# Editing a minibinder against AmpE

The target is the beta-lactamase regulator AmpE from Enterobacterales.

Target sequence: MENRSDNVTESDDLPLRLLRQTLASWRFILLFIAPPMAWTLLTVAPGPARALIALWCGAAGFGCWRLWLDARYFALIDEQNNRRAGEALAEIWQREQLASLSLTQRQQGALRQLRRTMYATAALWLTWLAMLWLS

Starting binder sequence: EEEEELEEEEITELMMEAALEIQLKILEIMAKFARKMRRIKERSPGEDPEEERREIRELRRKLVREVARALVAVLIEAARRLRELMEIEEED

All structures and binding changes described here come from computation rather than laboratory measurement.

## Met15 to Ser, Leu27 to Gln, Met30 to Gln

These edits to the binder's first helix are expected to weaken the complex. All three exchange hydrophobic side chains for polar ones, but neither design has a reliable placement on the target, so contacts cannot explain the difference. The starting binder remains the reference, the best design so far.

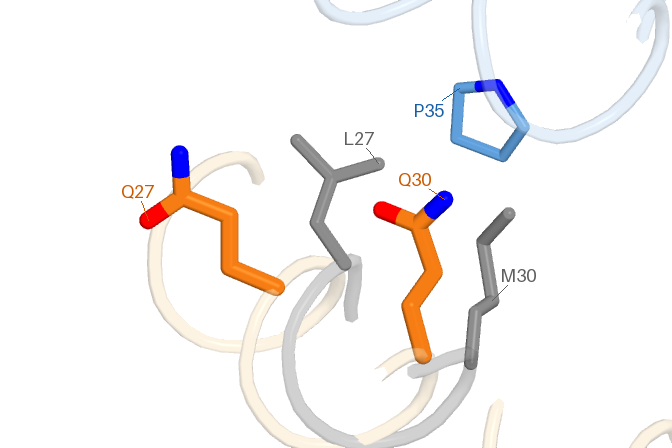
Leu27 to Gln and Met30 to Gln near target Pro35, with old side chains gray, new ones orange and target residues blue. The close-ups each come from a single predicted structure, whose polar contacts are dashed; the discussion ignores those that don't recur across predictions.

## Arg57 to Met, Val64 to Asn

According to the prediction, this design binds worse than the reference. The binder's second helix loses a charge at 57 and gains a polar amide at 64. The placement remains too uncertain to offer an explanation, and both edits are dropped.

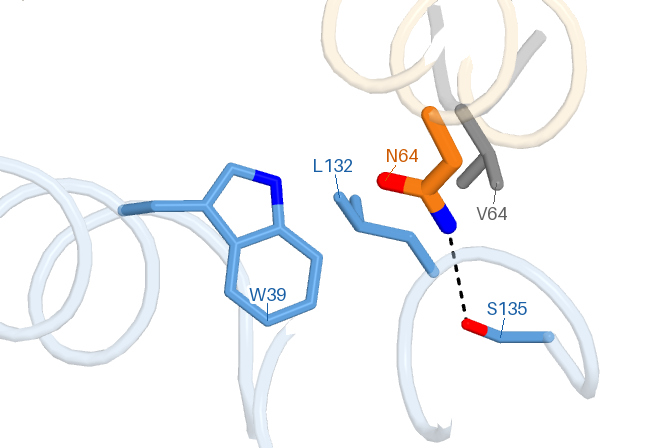
Val64 to Asn, with target Trp39, Leu132 and Ser135.

## Leu27 to Phe, Arg69 to Gly

If we introduce these edits, we see much tighter predicted binding. The binder now takes a well-defined position, with Phe27 in its first helix resting against target Ala34 and Pro35. A flat aromatic ring suits these small nonpolar residues and may anchor the helix. Gly69, in the second helix, makes no lasting contact, although an indirect contribution cannot be excluded. This design becomes the reference.

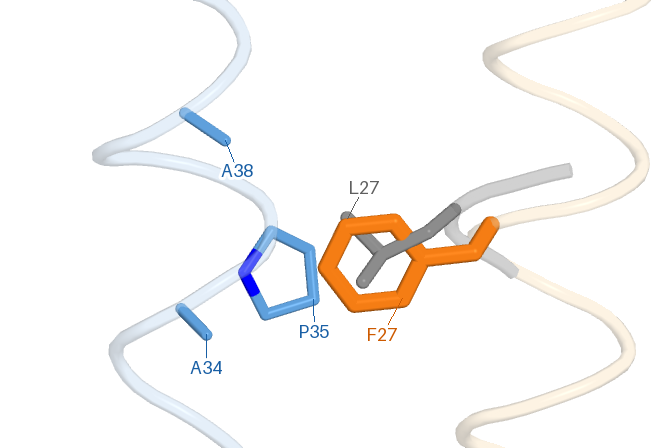
Leu27 to Phe, with target Ala34, Pro35 and Ala38.

## Glu1 to Arg, Glu8 to Asp

This design's affinity is estimated to be close to that of the reference. The binder's first residue stops grazing target Arg17, and the shorter Asp8 gives up contact with target Leu18. Binder Glu5 also loses its salt bridge to Arg17, so these contacts near the chain's start seem dispensable. The reference stays.

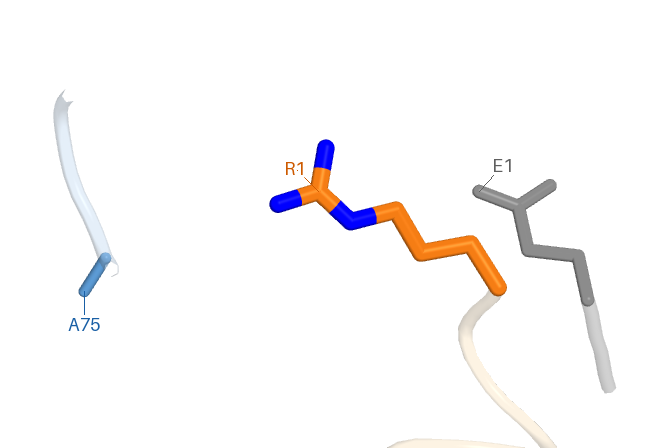
Glu1 to Arg, with target Ala75.

## Gln23 to Arg, Val67 to Ile

With these edits, the binder is predicted to grip the target far worse. In the reference, Gln23 lies against target Leu31 and Pro35 and hydrogen-bonds to the Leu31 backbone, while Val67 meets target Trp125. Afterward, no reliable placement remains. A charge among nonpolar residues or crowding at 67 could be responsible, and neither edit is kept.

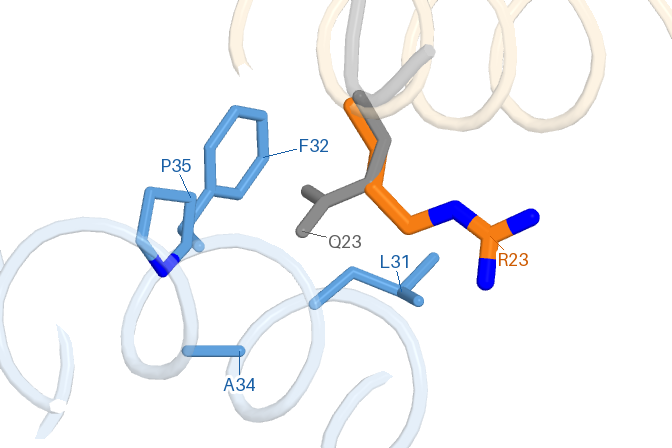
Gln23 to Arg, with target Leu31, Phe32, Ala34 and Pro35.

## Met16 to Glu, Arg43 to Glu, Leu63 to Met

These edits are expected to leave the complex about as strong as before. Glu16 keeps the contact with target Phe28 and adds a salt bridge to target Arg27, while binder Glu5 loses its bridge to Arg17. Position 43 stays off the interface. Met63, nonpolar like leucine, preserves the contacts with target Trp39 and Leu132. The reference is unchanged.

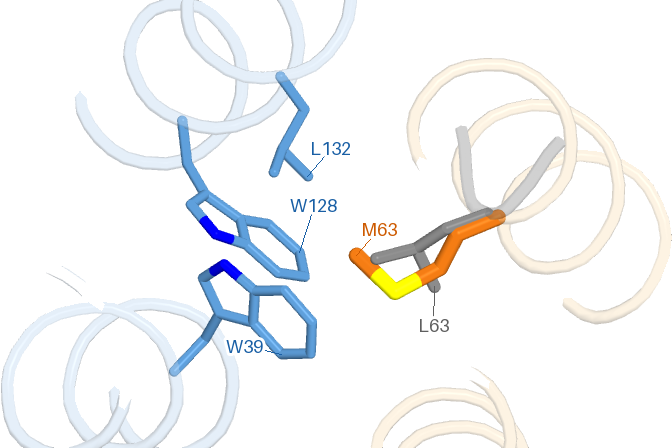
Leu63 to Met, with target Trp39, Trp128 and Leu132.

## Ala34 to Val, Val64 to Leu

The prediction has this design binding far worse than the reference, with its placement now uncertain. Binder Ala34 only brushes target Trp39, whereas Val64 nestles among target Leu129, Leu132 and Trp133. Both edits add bulk, and the more enclosed position 64 plausibly has less room for it. Both are discarded.

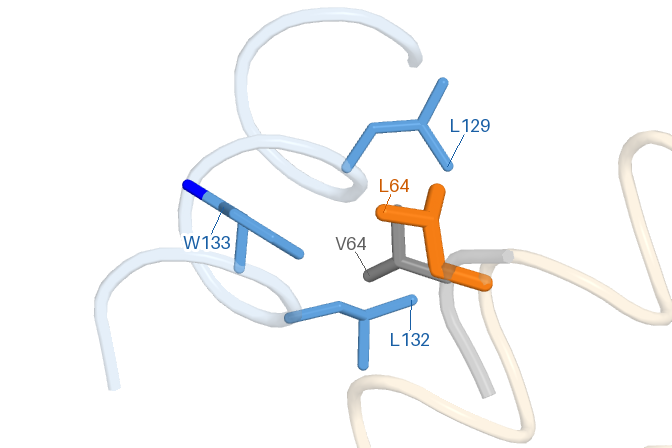
Val64 to Leu, with target Leu129, Leu132 and Trp133.

## Ala19 to Phe, Ile22 to Thr, Leu63 to Ala

Introducing these edits gives much looser predicted binding and no dependable placement. Binder Ala19 sits just within reach of target Phe28 and Phe32, where a large ring might clash. Ile22 covers target Phe32 and Leu63 meets Trp39 and Leu132, so smaller residues there remove hydrophobic surface. Any of these changes could be responsible, and the reference stands.

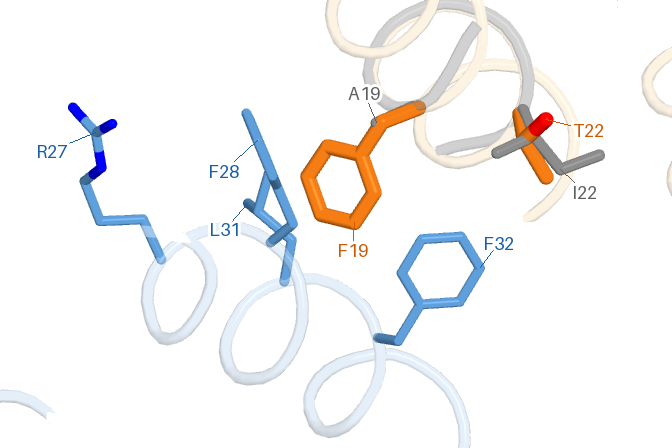
Ala19 to Phe and Ile22 to Thr, with target Arg27, Phe28, Leu31 and Phe32.

## Glu1 to Arg, Glu8 to Lys, Arg61 to Val

The estimated affinity is far below that of the reference, and the placement becomes unreliable. Binder Arg61 lies along target Trp133 and hydrogen-bonds to its backbone, a bond valine's side chain cannot make. Lys8 replaces the glutamate touching target Leu18 and might repel nearby Arg17. Since Arg1 was tolerated earlier, those two edits are likelier causes. None is retained.

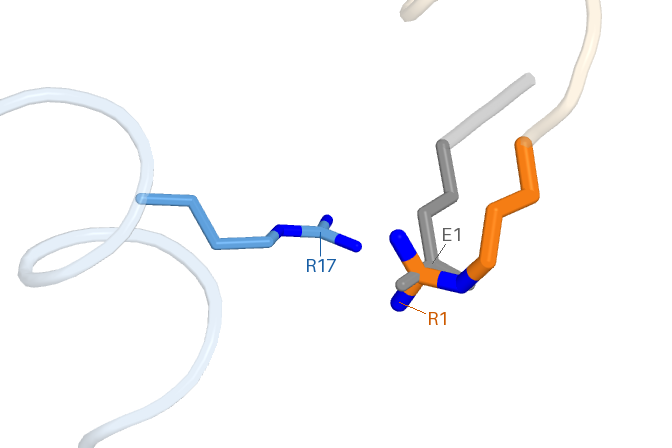
Glu1 to Arg, with target Arg17.

## Glu5 to Lys, Phe27 to His, Val67 to Ala

With these edits, the modelled grip is far worse and the binder has no settled position. Lys5 reverses the charge that pairs with target Arg17, His27 offers a more polar ring to target Ala34 and Pro35, and Ala67 offers less surface to target Trp125. Earlier designs tolerated losing the salt bridge, so the hydrophobic losses may matter more. The reference is kept.

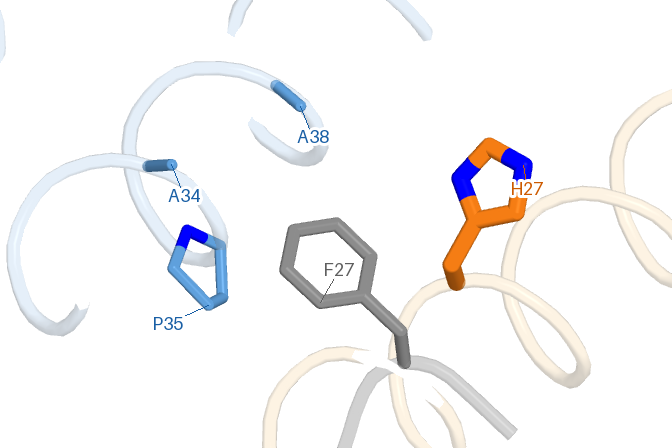
Phe27 to His, with target Ala34, Pro35 and Ala38.

## Glu1 to Ser, Thr12 to Asp

These edits are expected to strengthen the complex. Binder Thr12 makes no lasting contact, but Asp12 forms a salt bridge from the first helix to target Arg27. Ser1 grazes target Arg17 as glutamate did, and binder Arg57 loses contact with target Ser135. The new charge pair is a plausible cause, though Glu16 reached the same arginine without a net gain. This design becomes the reference.

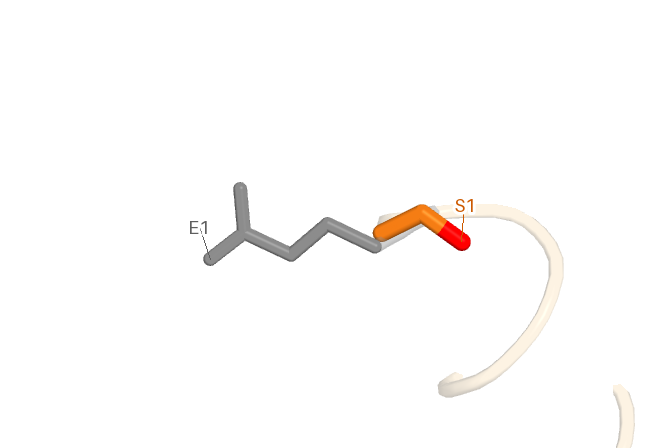
Glu1 to Ser, with no target residue close enough to be drawn.

## Glu8 to Met, Met15 to Arg, Val74 to His

According to the prediction, this design binds better than the reference. Where Glu8 only skims target Arg17, Met8 settles against target Gln21. Arg15 preserves methionine's contact with target Phe28, and its long, positively charged side chain can suit an aromatic face. Position 74 stays off the interface. The contributions cannot be separated, and all three edits enter the new reference.

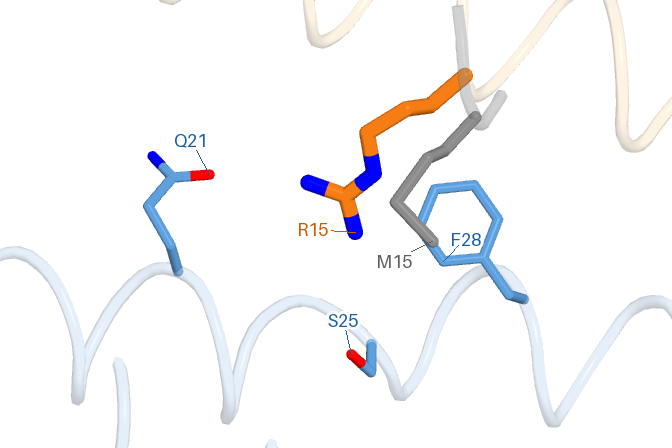
Met15 to Arg, with target Gln21, Ser25 and Phe28.

## Glu5 to Asp, Gln23 to Val

If we make these edits, predicted binding holds steady. Binder Glu5 has no lasting contact in this reference, and Asp5 only just reaches target Arg17. Val23 keeps glutamine's contact with target Leu31 but trades Pro35 for Phe32, one nonpolar neighbor for another. The reference stays.

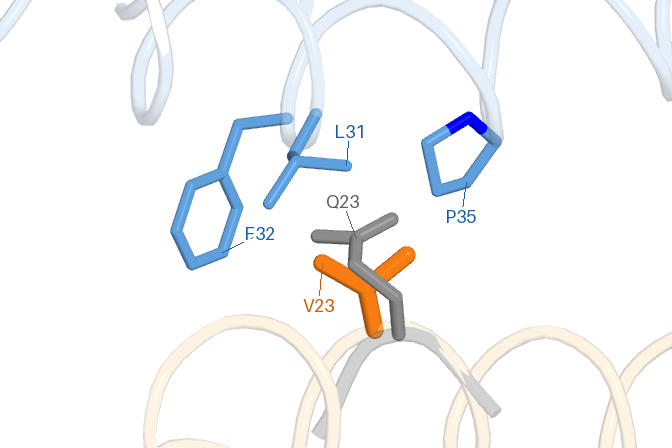
Gln23 to Val, with target Leu31, Phe32 and Pro35.

## Gln23 to Val, Glu47 to Ser

The estimated affinity is close to that of the reference. Val23 again meets target Leu31 and Phe32, while binder Leu71 loses its own contact with Phe32. Position 47, in a binder loop, contacts the target in neither form. Position 23 therefore seems not to need a polar side chain. Neither edit is adopted.

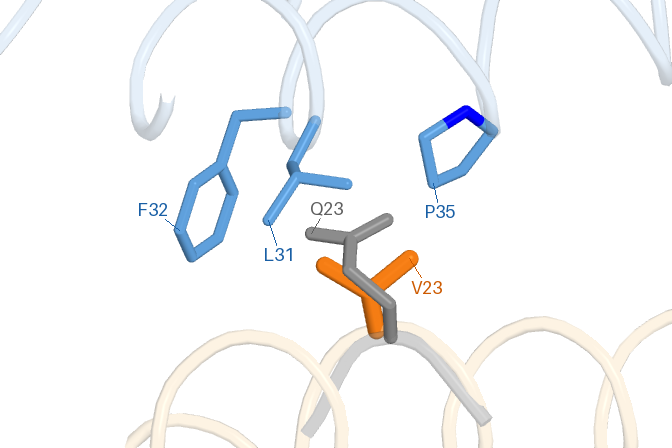
Gln23 to Val, with target Leu31, Phe32 and Pro35.

## Leu20 to Ile, Ala34 to Ile

With these edits, the binder is predicted to grip about the same. Ile20 makes less contact with target Leu31 than leucine does, and binder Met30 loses target Trp128. Ile34, however, reaches target Trp39 more fully than alanine and adds Thr43, perhaps compensating. Room for isoleucine here suggests that Leu64, rather than Val34, caused the earlier loss. The reference is unchanged.

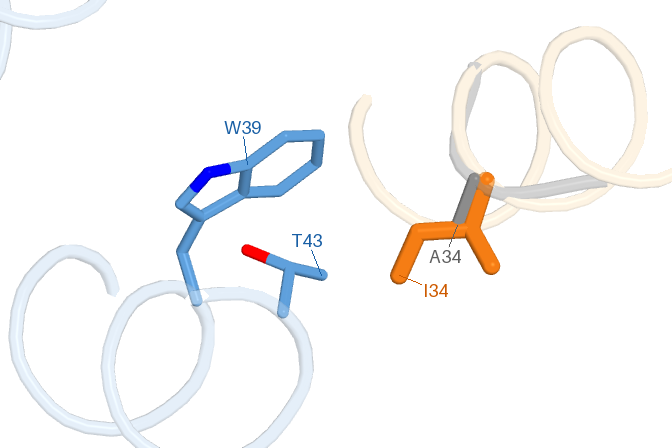
Ala34 to Ile, with target Trp39 and Thr43.

## Glu5 to Asp, Arg65 to Lys

These edits are expected to leave the strength of the complex essentially unchanged. Asp5 gains a salt bridge to target Arg17, and Lys65 lies against target Trp133, which arginine only brushes. Both preserve charge, and their added contacts bring no clear benefit, so neither is carried forward.

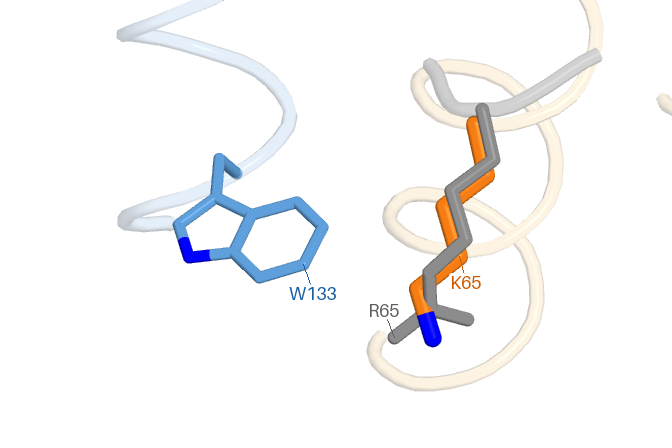
Arg65 to Lys, with target Trp133.

## Met30 to Ala, Arg65 to Lys

The prediction has this design binding far worse than the reference, without a reliable placement. Binder Met30 spans target Pro35, Trp39 and Trp128, and alanine is too short to fill that space. Lys65, beside target Trp133, was tolerated in the previous design, so the loss most likely comes from emptying this hydrophobic site. The reference stands.

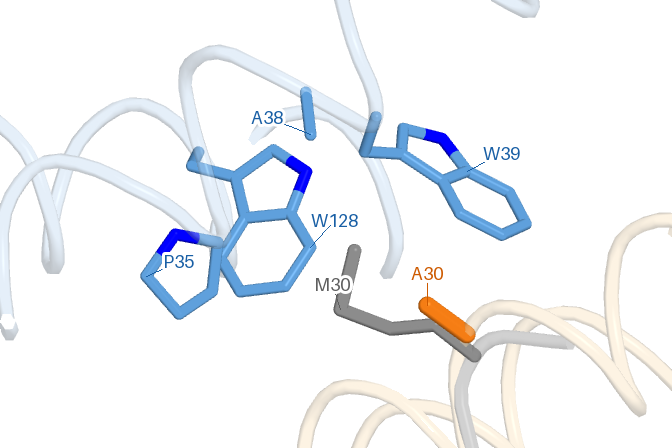
Met30 to Ala, with target Pro35, Ala38, Trp39 and Trp128.

## Glu4 to Leu, Met37 to Glu

Introducing these edits leaves predicted binding about the same. Leu4 replaces a salt bridge to target Arg17 with light contacts to Leu14 and Arg17, and Glu37 retains little of methionine's contact with target Trp39. New contacts from binder Ile22 to target Phe32 and binder Arg57 to target Ser135 may offset these losses. The edits are not kept.

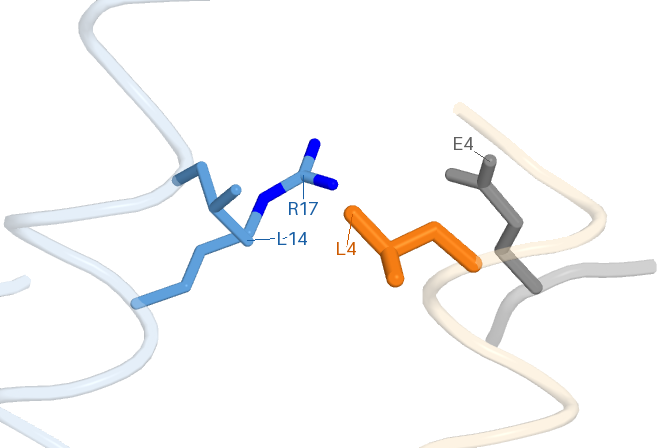
Glu4 to Leu, with target Leu14 and Arg17.

## What the predictions favor against AmpE

The best design carries Glu1 to Ser, Glu8 to Met, Thr12 to Asp, Met15 to Arg, Leu27 to Phe, Arg69 to Gly and Val74 to His. It is predicted to bind far better than the starting binder, through a well-defined interface.

Final binder sequence: SEEEELEMEEIDELRMEAALEIQLKIFEIMAKFARKMRRIKERSPGEDPEEERREIRELRRKLVREVAGALVAHLIEAARRLRELMEIEEED

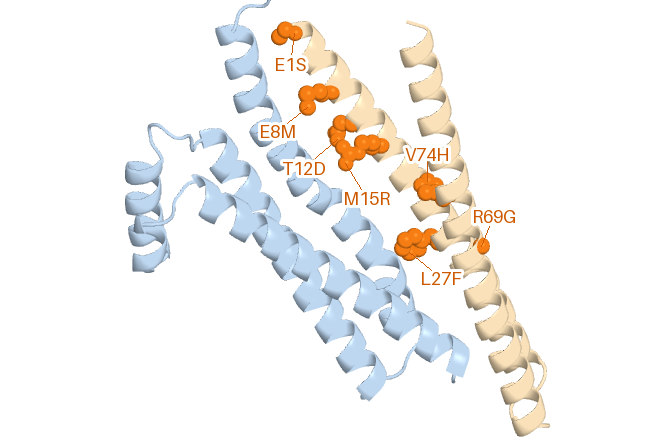
The final complex, with the target pale blue, the binder pale orange and side chains that differ from the start as orange spheres.

The predictions favor two helices covering a largely hydrophobic target surface. The binder's first helix supplies an aromatic ring at 27 for target Ala34, Pro35 and Ala38, and a long nonpolar side chain at 30 for Pro35, Trp39 and Trp128. Small Ala19 fits against target Phe28, while Leu20 and either glutamine or valine at 23 meet Leu31.

On the second helix, leucine or methionine at 63 suits target Trp39 and Leu132. Val64 fits among target Leu129, Leu132 and Trp133, and Val67 and Leu71 cover Trp125. Binder Arg60 and Arg61 add hydrogen bonds to target Ser135 and the Trp133 backbone.

Toward the binder's N-terminus, the favored combination places Asp12 against target Arg27, Met8 against Gln21 and Arg15 against Phe28. Salt bridges to target Arg17, including that from binder Glu4, appear optional.

The clearest thing to avoid is shortening Met30. The predictions also disfavor designs with extra bulk at 19 or 64, a positive charge at 23, a polar ring at 27, alanine at 63, a resized Val67 or loss of Arg61, although each of these was tested only alongside other edits.